# Side-chain swaps in a minibinder against a ThiS family protein

The target is a ThiS family protein from Rhodobacterales.

Target sequence: MSDPVKVHLWSSLTRFTDGERVIEVEADTAGGVLKALKDAYPGLAPVLDAGVSVVIEDEMAPSLHTQVGAGAQVYLMQRLKGG

Starting binder sequence: SPLERALREFLRRVKEIRKAALPVARRKIKRMERVLKEAVRRIIASRDPQAVRNLLETLYAILDHYEKVAKRLGMSKSFIAALKRGKRIAKKYL

This is the structural model for those sequences.
Amino acid sequence: MSDPVKVHLWSSLTRFTDGERVIEVEADTAGGVLKALKDAYPGLAPVLDAGVSVVIEDEMAPSLHTQVGAGAQVYLMQRLKGG
Amino acid sequence: SPLERALREFLRRVKEIRKAALPVARRKIKRMERVLKEAVRRIIASRDPQAVRNLLETLYAILDHYEKVAKRLGMSKSFIAALKRGKRIAKKYL
């Protein structure tokens, strides 16, 4: 049983997550994190689809296939289209 | 604008953090810096102050995590000081 990944959201996103700033998800890749967030909170989909970078612990994930370790701290960085 | 100036000032703090980091970490920080510069360019072009705020919130959280880890691991005082300076810049505009 792996620890859930902890995803940190910026404050304006909390209107879509019932006020929660840190969301725990079960995922093993950066893309899986985004999918789990959209599945749990469909209101996030437009923002996530518009473009975010995924920061896993201490490094930027170079692709959505980047693996995410159990219990990892994950951050979303708003990146407008084209990045 | 004050927000554009804030983002450019933050990029200078990221450069300080990179220079204070151990060599093994500098490549990772440089990659972060490159992506951040592109995000900054697009956010400034969008004329959306809330997008600037959102970016600074995320950067603050990341630096706060790094500071806690650096303190736990006993990393250099200069690296920890650089992280704190970056946090102060980000917090100033939150």
């Amino acid at each position: 049983m792996s620890d859930p990944v902890k995803v940190h959201l910026w404050s304006s996103l909390t209107r879509f997550t019932d006020g929660e700033r840190v969301i725990e998800v079960e995922a093993d890749t950066a893309g899986g994190v985004l999918k789990a967030l959209k599945d749990a909170y469909p209101g996030l989909a437009p923002v996530l689809d518009a473009g975010v970078s995924v920061v896993i612990e201490d490094e930027m994930a170079p692709s959505l296939h980047t693996q995410v370790g159990a219990g990892a701290q994950v951050y979303l960085m708003q990146r407008l289209k084209g990045g | 604008s004050p927000l554009e100036r804030a983002l450019r000032e933050f990029l200078r703090r990221v450069k300080e953090i990179r220079k204070a980091a151990l060599p093994v970490a500098r490549r990772k920080i440089k990659r972060m810096e490159r992506v951040l510069k592109e995000a900054v360019r697009r956010i400034i072009a969008s004329r959306d102050p809330q997008a600037v705020r959102n970016l600074l919130e995320t950067l603050y959280a990341i630096l706060d995590h790094y500071e806690k880890v650096a303190k736990r691991l006993g990393m250099s005082k200069s690296f920890i000081a650089a992280l704190k300076r970056g946090k102060r810049i980000a917090k100033k505009y939150l």

Every structure and every change in binding here is computed, not measured.

## Candidate 1: E57->K/Y66->R

The starting design is the first template. Binder E57 rests against target W10, hydrogen-bonds to S11 and forms a salt bridge with R21, while binder Y66 contacts target D58.

With these swaps, predicted affinity falls sharply, so the template stands. No reliable bound structure emerges. Lysine may be repelled by target R21, although either swap could be responsible.

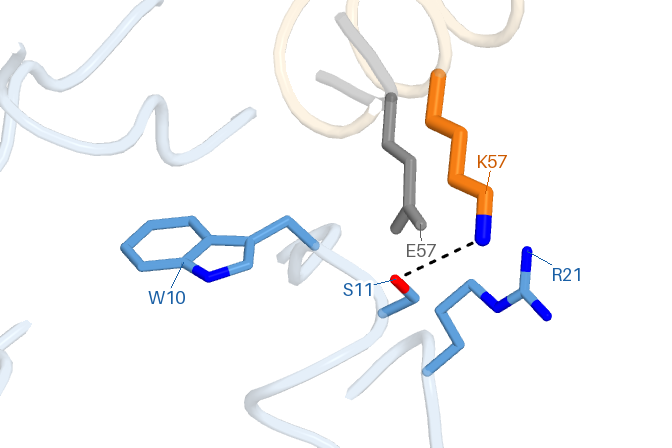
Binder E57->K beside target W10, S11 and R21, with the old side chain gray, the new one orange and target residues blue. Only one of the repeated predictions is pictured each time, with dashes for its possible hydrogen bonds; the text follows the consensus of the predictions, so the two can differ.

## Candidate 2: P2->M/L59->F

Binder P2, in helix 1, has no lasting target contact, and L59, in helix 3, grazes target M77.

The modelled binder holds the target more firmly and becomes the template. Neither new residue gains contacts, but the pose shifts: binder K28 and R31 settle against target D58, while binder M32 and V35 lose packing. The larger ring may reposition the helices, though neither swap is tested alone.

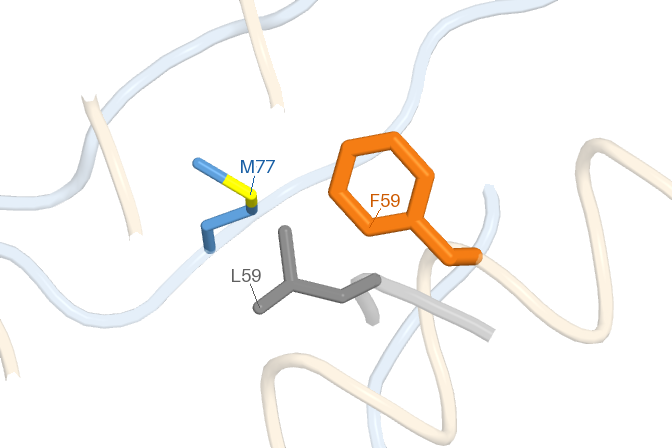
Binder L59->F beside target M77.

## Candidate 3: K28->P/E38->R

In binder helix 2, K28 forms a salt bridge with target D58, and E38 brushes target M60.

With this pair, affinity is expected to decrease steeply, and both swaps are dropped. The binder can no longer be placed with confidence. Proline removes a charge and probably distorts the helix, but the charge reversal at position 38 may contribute.

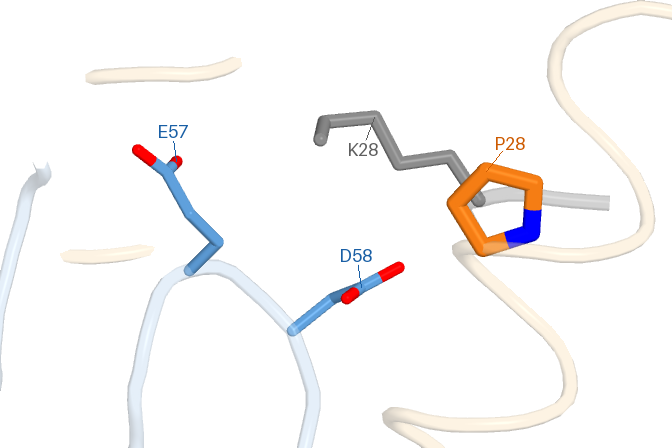
Binder K28->P near target E57 and D58.

## Candidate 4: L22->G/V24->E

Binder L22 lies in a loop and V24 in helix 2, neither in steady contact with the target.

Against the template, this candidate is predicted to bind better, and both swaps carry forward. The new residues also stay off the target, and binder K28 loses its packing against target D58. The contacts do not explain the gain.

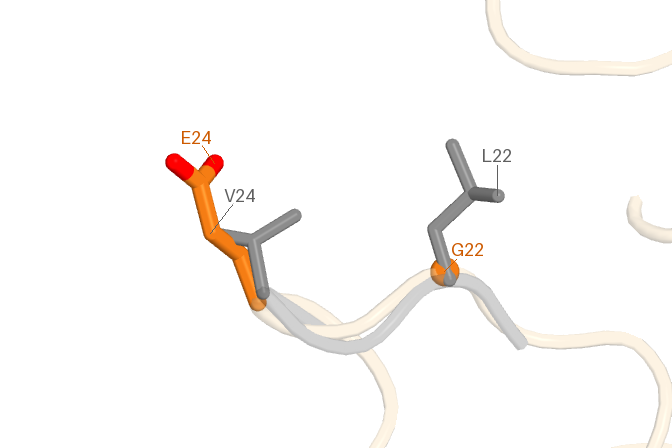
Binder L22->G/V24->E, with no target residue close enough to draw.

## Candidate 5: R13->E

This swap reverses a charge in binder helix 1, where R13 makes no regular target contact.

The variant shows roughly equal predicted affinity and is not kept. Glutamate finds no partner either, suggesting that charge matters little at this spot.

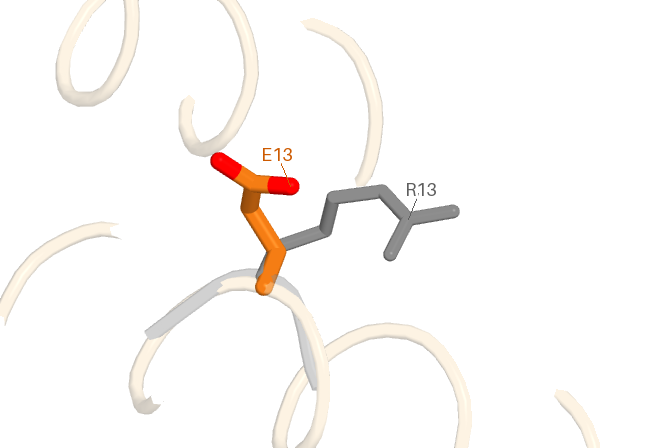
Binder R13->E, with no target residue nearby.

## Candidate 6: K28->T

In the current template, binder K28 only skims target D58.

With threonine, computed affinity falls, so lysine stays. T28 packs against target D58, yet its short, neutral side chain probably cannot replace lysine's attraction to the carboxylate. Closer packing alone need not help.

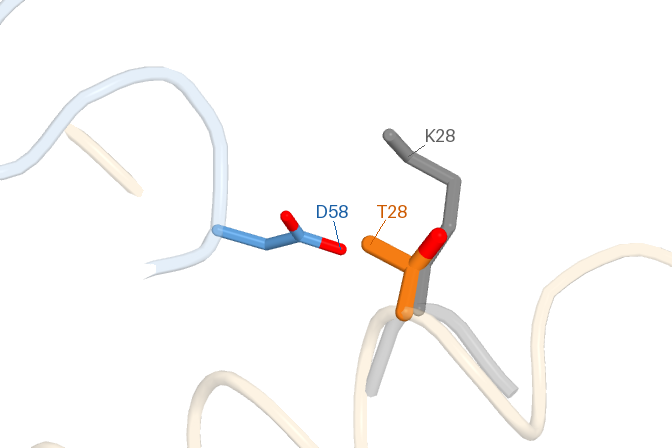
Binder K28->T beside target D58.

## Candidate 7: R31->Y

Binder R31, in helix 2, lies against target D58 and E59 and forms salt bridges with both.

With tyrosine, the binder is predicted to hold the target far less firmly, and the swap is discarded. Y31 leans on target M60 instead, and contacts elsewhere rearrange. The likely cost is the loss of a positive charge facing two acidic residues.

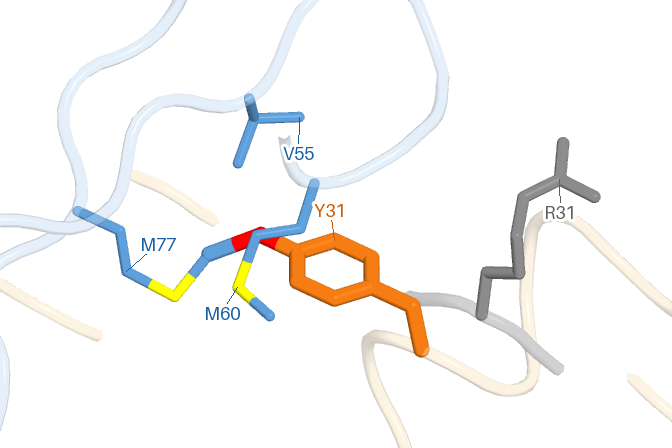
Binder R31->Y near target V55, M60 and M77, with the old binder laid onto the new pose.

## Candidate 8: A39->W/E57->R

Binder A39, in helix 2, lightly touches target M77 and L80. Binder E57 packs against target W10 and hydrogen-bonds to the side chain and backbone of target S11.

Given these swaps, affinity is expected to decrease greatly, and the template is unchanged. No dependable complex is predicted. Tryptophan may be too bulky here, and a positive residue 57 again probably suits target S11 and R21 poorly. Their effects cannot be separated.

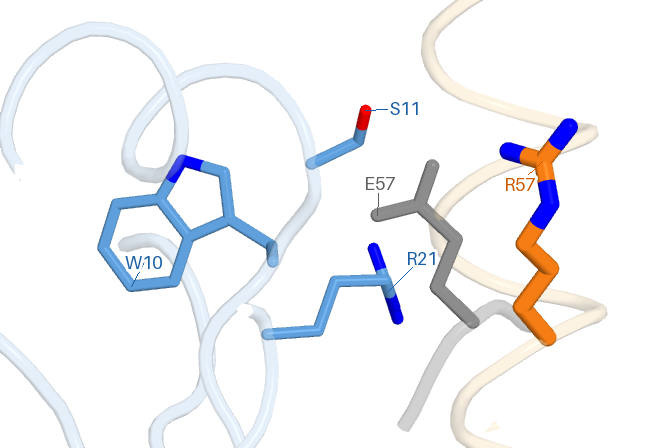
Binder E57->R beside target W10, S11 and R21.

## Candidate 9: M32->G/Y66->W

Binder M32, in helix 2, and Y66, in helix 3, both make glancing contact with target D58.

Compared with the template, predicted binding is worse, so neither swap is kept. W66 packs against target D58 and hydrogen-bonds to the backbone of target E57, but the pose shifts and binder R31 loses its salt bridge to D58. That loss, or glycine loosening the helix, may outweigh the new contacts.

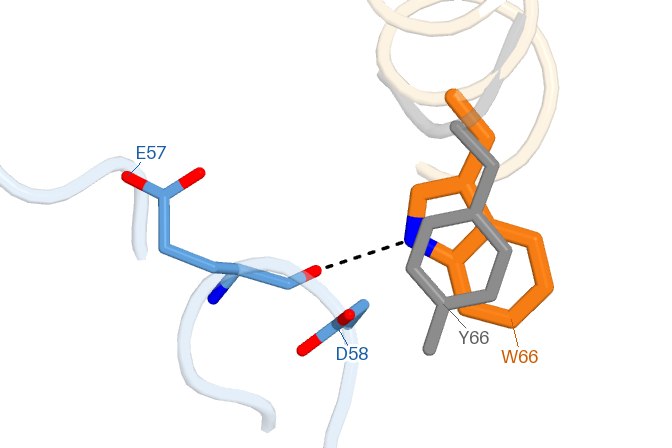
Binder Y66->W beside target E57 and D58, with the old binder laid onto the new pose.

## Candidate 10: I62->W/H65->M

In binder helix 3, I62 sits against target Y75 and H65 against target Q73.

This variant brings a large predicted loss of affinity and is set aside. Both contacts persist, and W62 also reaches target D58 and the backbone of target E57. The contacts give no clear cause, though tryptophan's bulk may strain the fit.

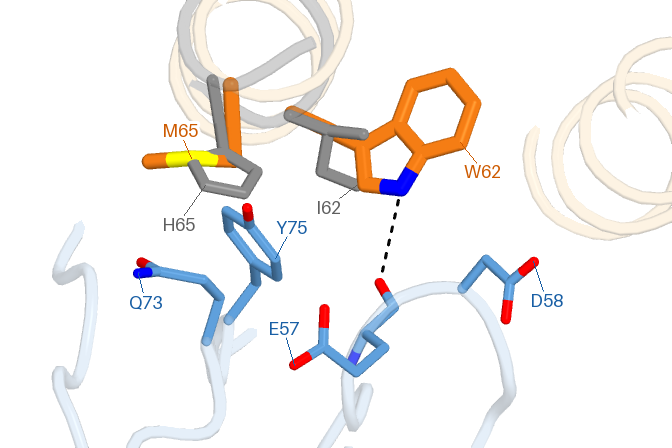
Binder I62->W/H65->M among target E57, D58, Q73 and Y75.

## Candidate 11: K28->R/H65->F

Binder K28 just reaches target D58, while binder H65 rests on target Q73.

With both swaps, modelled affinity falls, and the template remains. R28 packs against target D58, and F65 keeps the contact with target Q73. Since arginine preserves the charge, losing histidine's polar ring is a plausible cause, but neither swap is isolated.

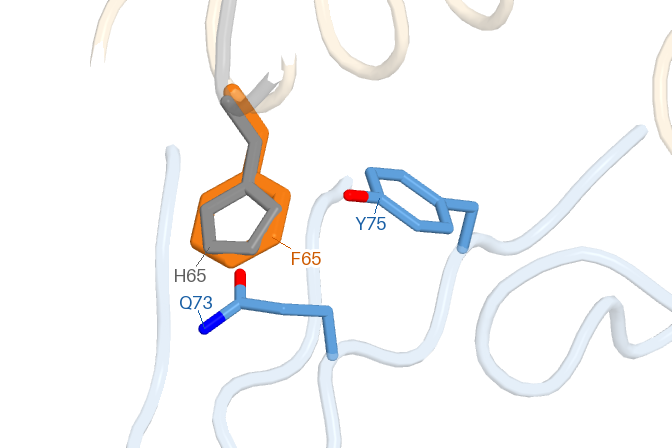
Binder H65->F beside target Q73 and Y75.

## Candidate 12: I62->M/H65->N

Binder I62 and H65, which contact target Y75 and Q73 respectively, become methionine and asparagine.

The binder is predicted to hold the target about as firmly, so the template stays. Both contacts survive, and binder A39 gains packing against target L80. A flexible hydrophobic residue at 62 and a polar one at 65 appear to preserve the original chemistry.

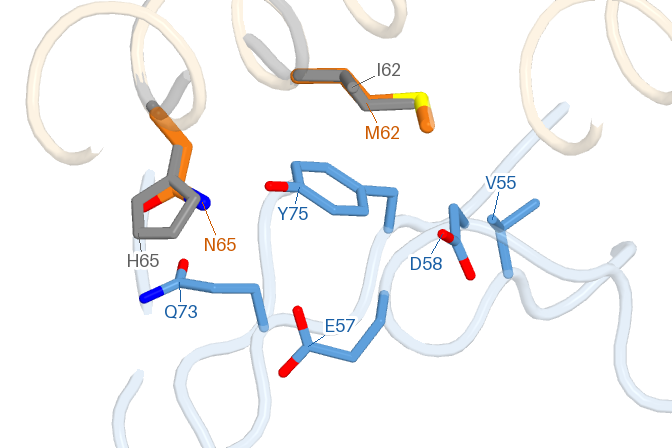
Binder I62->M/H65->N among target V55, E57, D58, Q73 and Y75.

## Candidate 13: F59->W

Binder F59, inherited from candidate 2, makes only marginal contact with target M77.

With tryptophan there, affinity is expected to decrease, and phenylalanine is retained. W59 still only grazes target M77. Binder M32 gains packing, while binder R31 and V35 lose some against target D58 and E59. The larger ring may nudge helix 2 out of place.

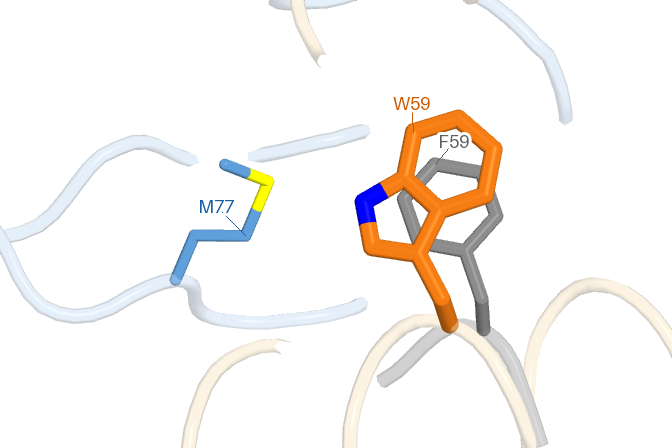
Binder F59->W beside target M77.

## Candidate 14: K28->H

Histidine replaces binder K28, which lightly contacts target D58.

Set against the template, computed binding is about equivalent, and the swap is not adopted. H28 hydrogen-bonds to target D58, which may compensate for lysine in a way that threonine's packing does not.

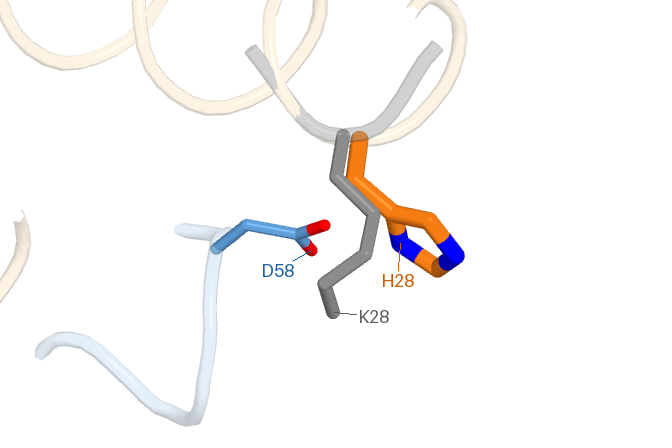
Binder K28->H beside target D58.

## Candidate 15: A20->E

Binder A20 sits in helix 1, without persistent target contact.

The variant gives a large predicted gain in affinity and becomes the template. E20 has no steady partner either. Elsewhere, binder V35 gains packing against target V55 and D58, and binder E38 against target M60. Binder R31 lets go of target E59, and binder I43 of target L80. The effect seems indirect, perhaps a reseating of helix 2, and the contacts do not explain its size.

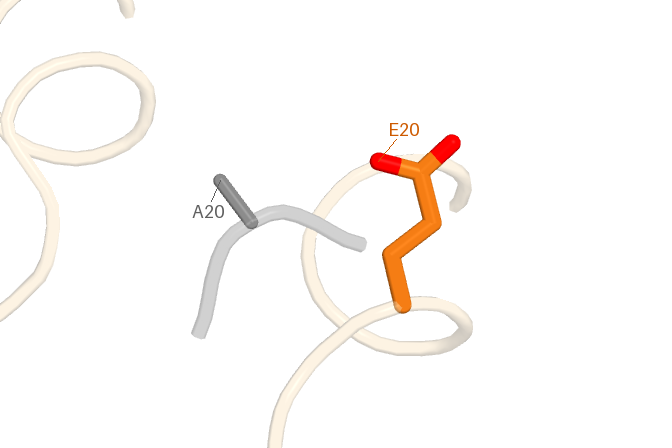
Binder A20->E, with the old binder laid onto the new pose and no target residue close enough to draw.

## Candidate 16: L55->Y/I62->M

In binder helix 3, L55 lies against target Q78, and I62 against target V55 and Y75.

With these swaps, predicted affinity stays about where it was, and the template is kept. Y55 spreads across target M77, Q78 and L80 and hydrogen-bonds to the backbone of Q78 and R79, while binder M62 keeps isoleucine's partners. The cost of burying polar groups may offset the added bonds.

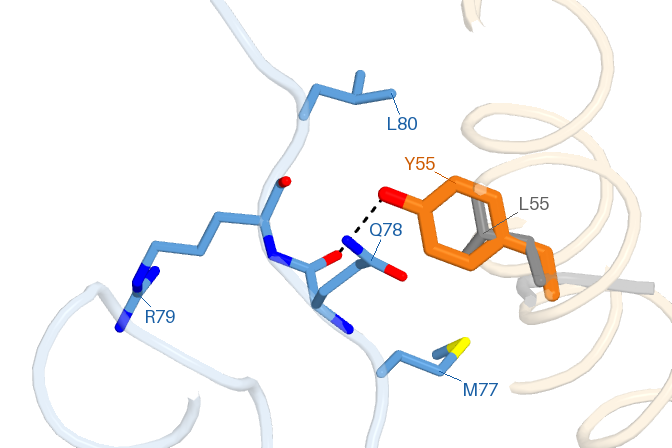
Binder L55->Y beside target M77, Q78, R79 and L80.

## The resulting design

Candidate 15 is the best overall. It carries P2->M/A20->E/L22->G/V24->E/L59->F and is predicted to bind far better than the starting design, with a confidently modelled interface.

Final binder sequence: SMLERALREFLRRVKEIRKEAGPEARRKIKRMERVLKEAVRRIIASRDPQAVRNLLETFYAILDHYEKVAKRLGMSKSFIAALKRGKRIAKKYL

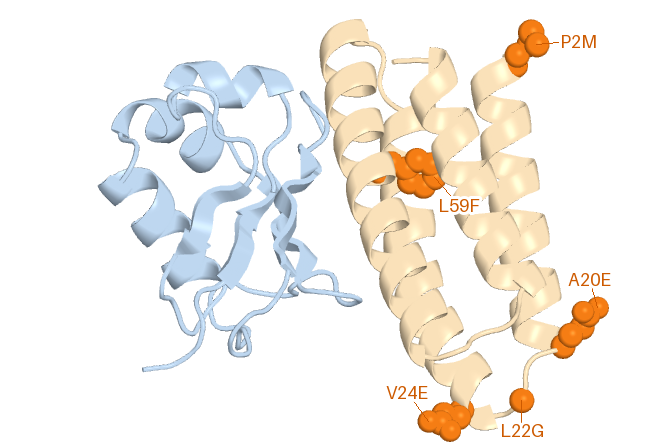
The final complex, with the target pale blue, the binder pale orange and side chains that differ from the start as orange spheres.

## What this target wants from a binder

On binder helix 2, the predictions favor arginine at 31 and lysine or histidine at 28, facing target D58. Binder V35 and A39 supply compact hydrophobic packing against target V55 and M77, and binder R42 hydrogen-bonds to target S53 and the backbone of M77 and Q78.

On helix 3, they favor glutamate at 57 for target W10, S11 and R21, a medium-sized hydrophobic residue at 62 for target V55 and Y75, and a polar residue at 65 near target E57 and Q73. These preferences rest on paired swaps. Binder N54, T58 and Y66 add hydrogen bonds.

The predictions disfavor threonine at binder position 28, tyrosine at 31 and tryptophan at 59. Less directly, they argue against a positive charge at 57, proline at 28, glycine at 32 and tryptophan at 39 or 62. All the retained swaps touch the target lightly or not steadily, so the predictions favor preserving the interface chemistry while varying the positions around it.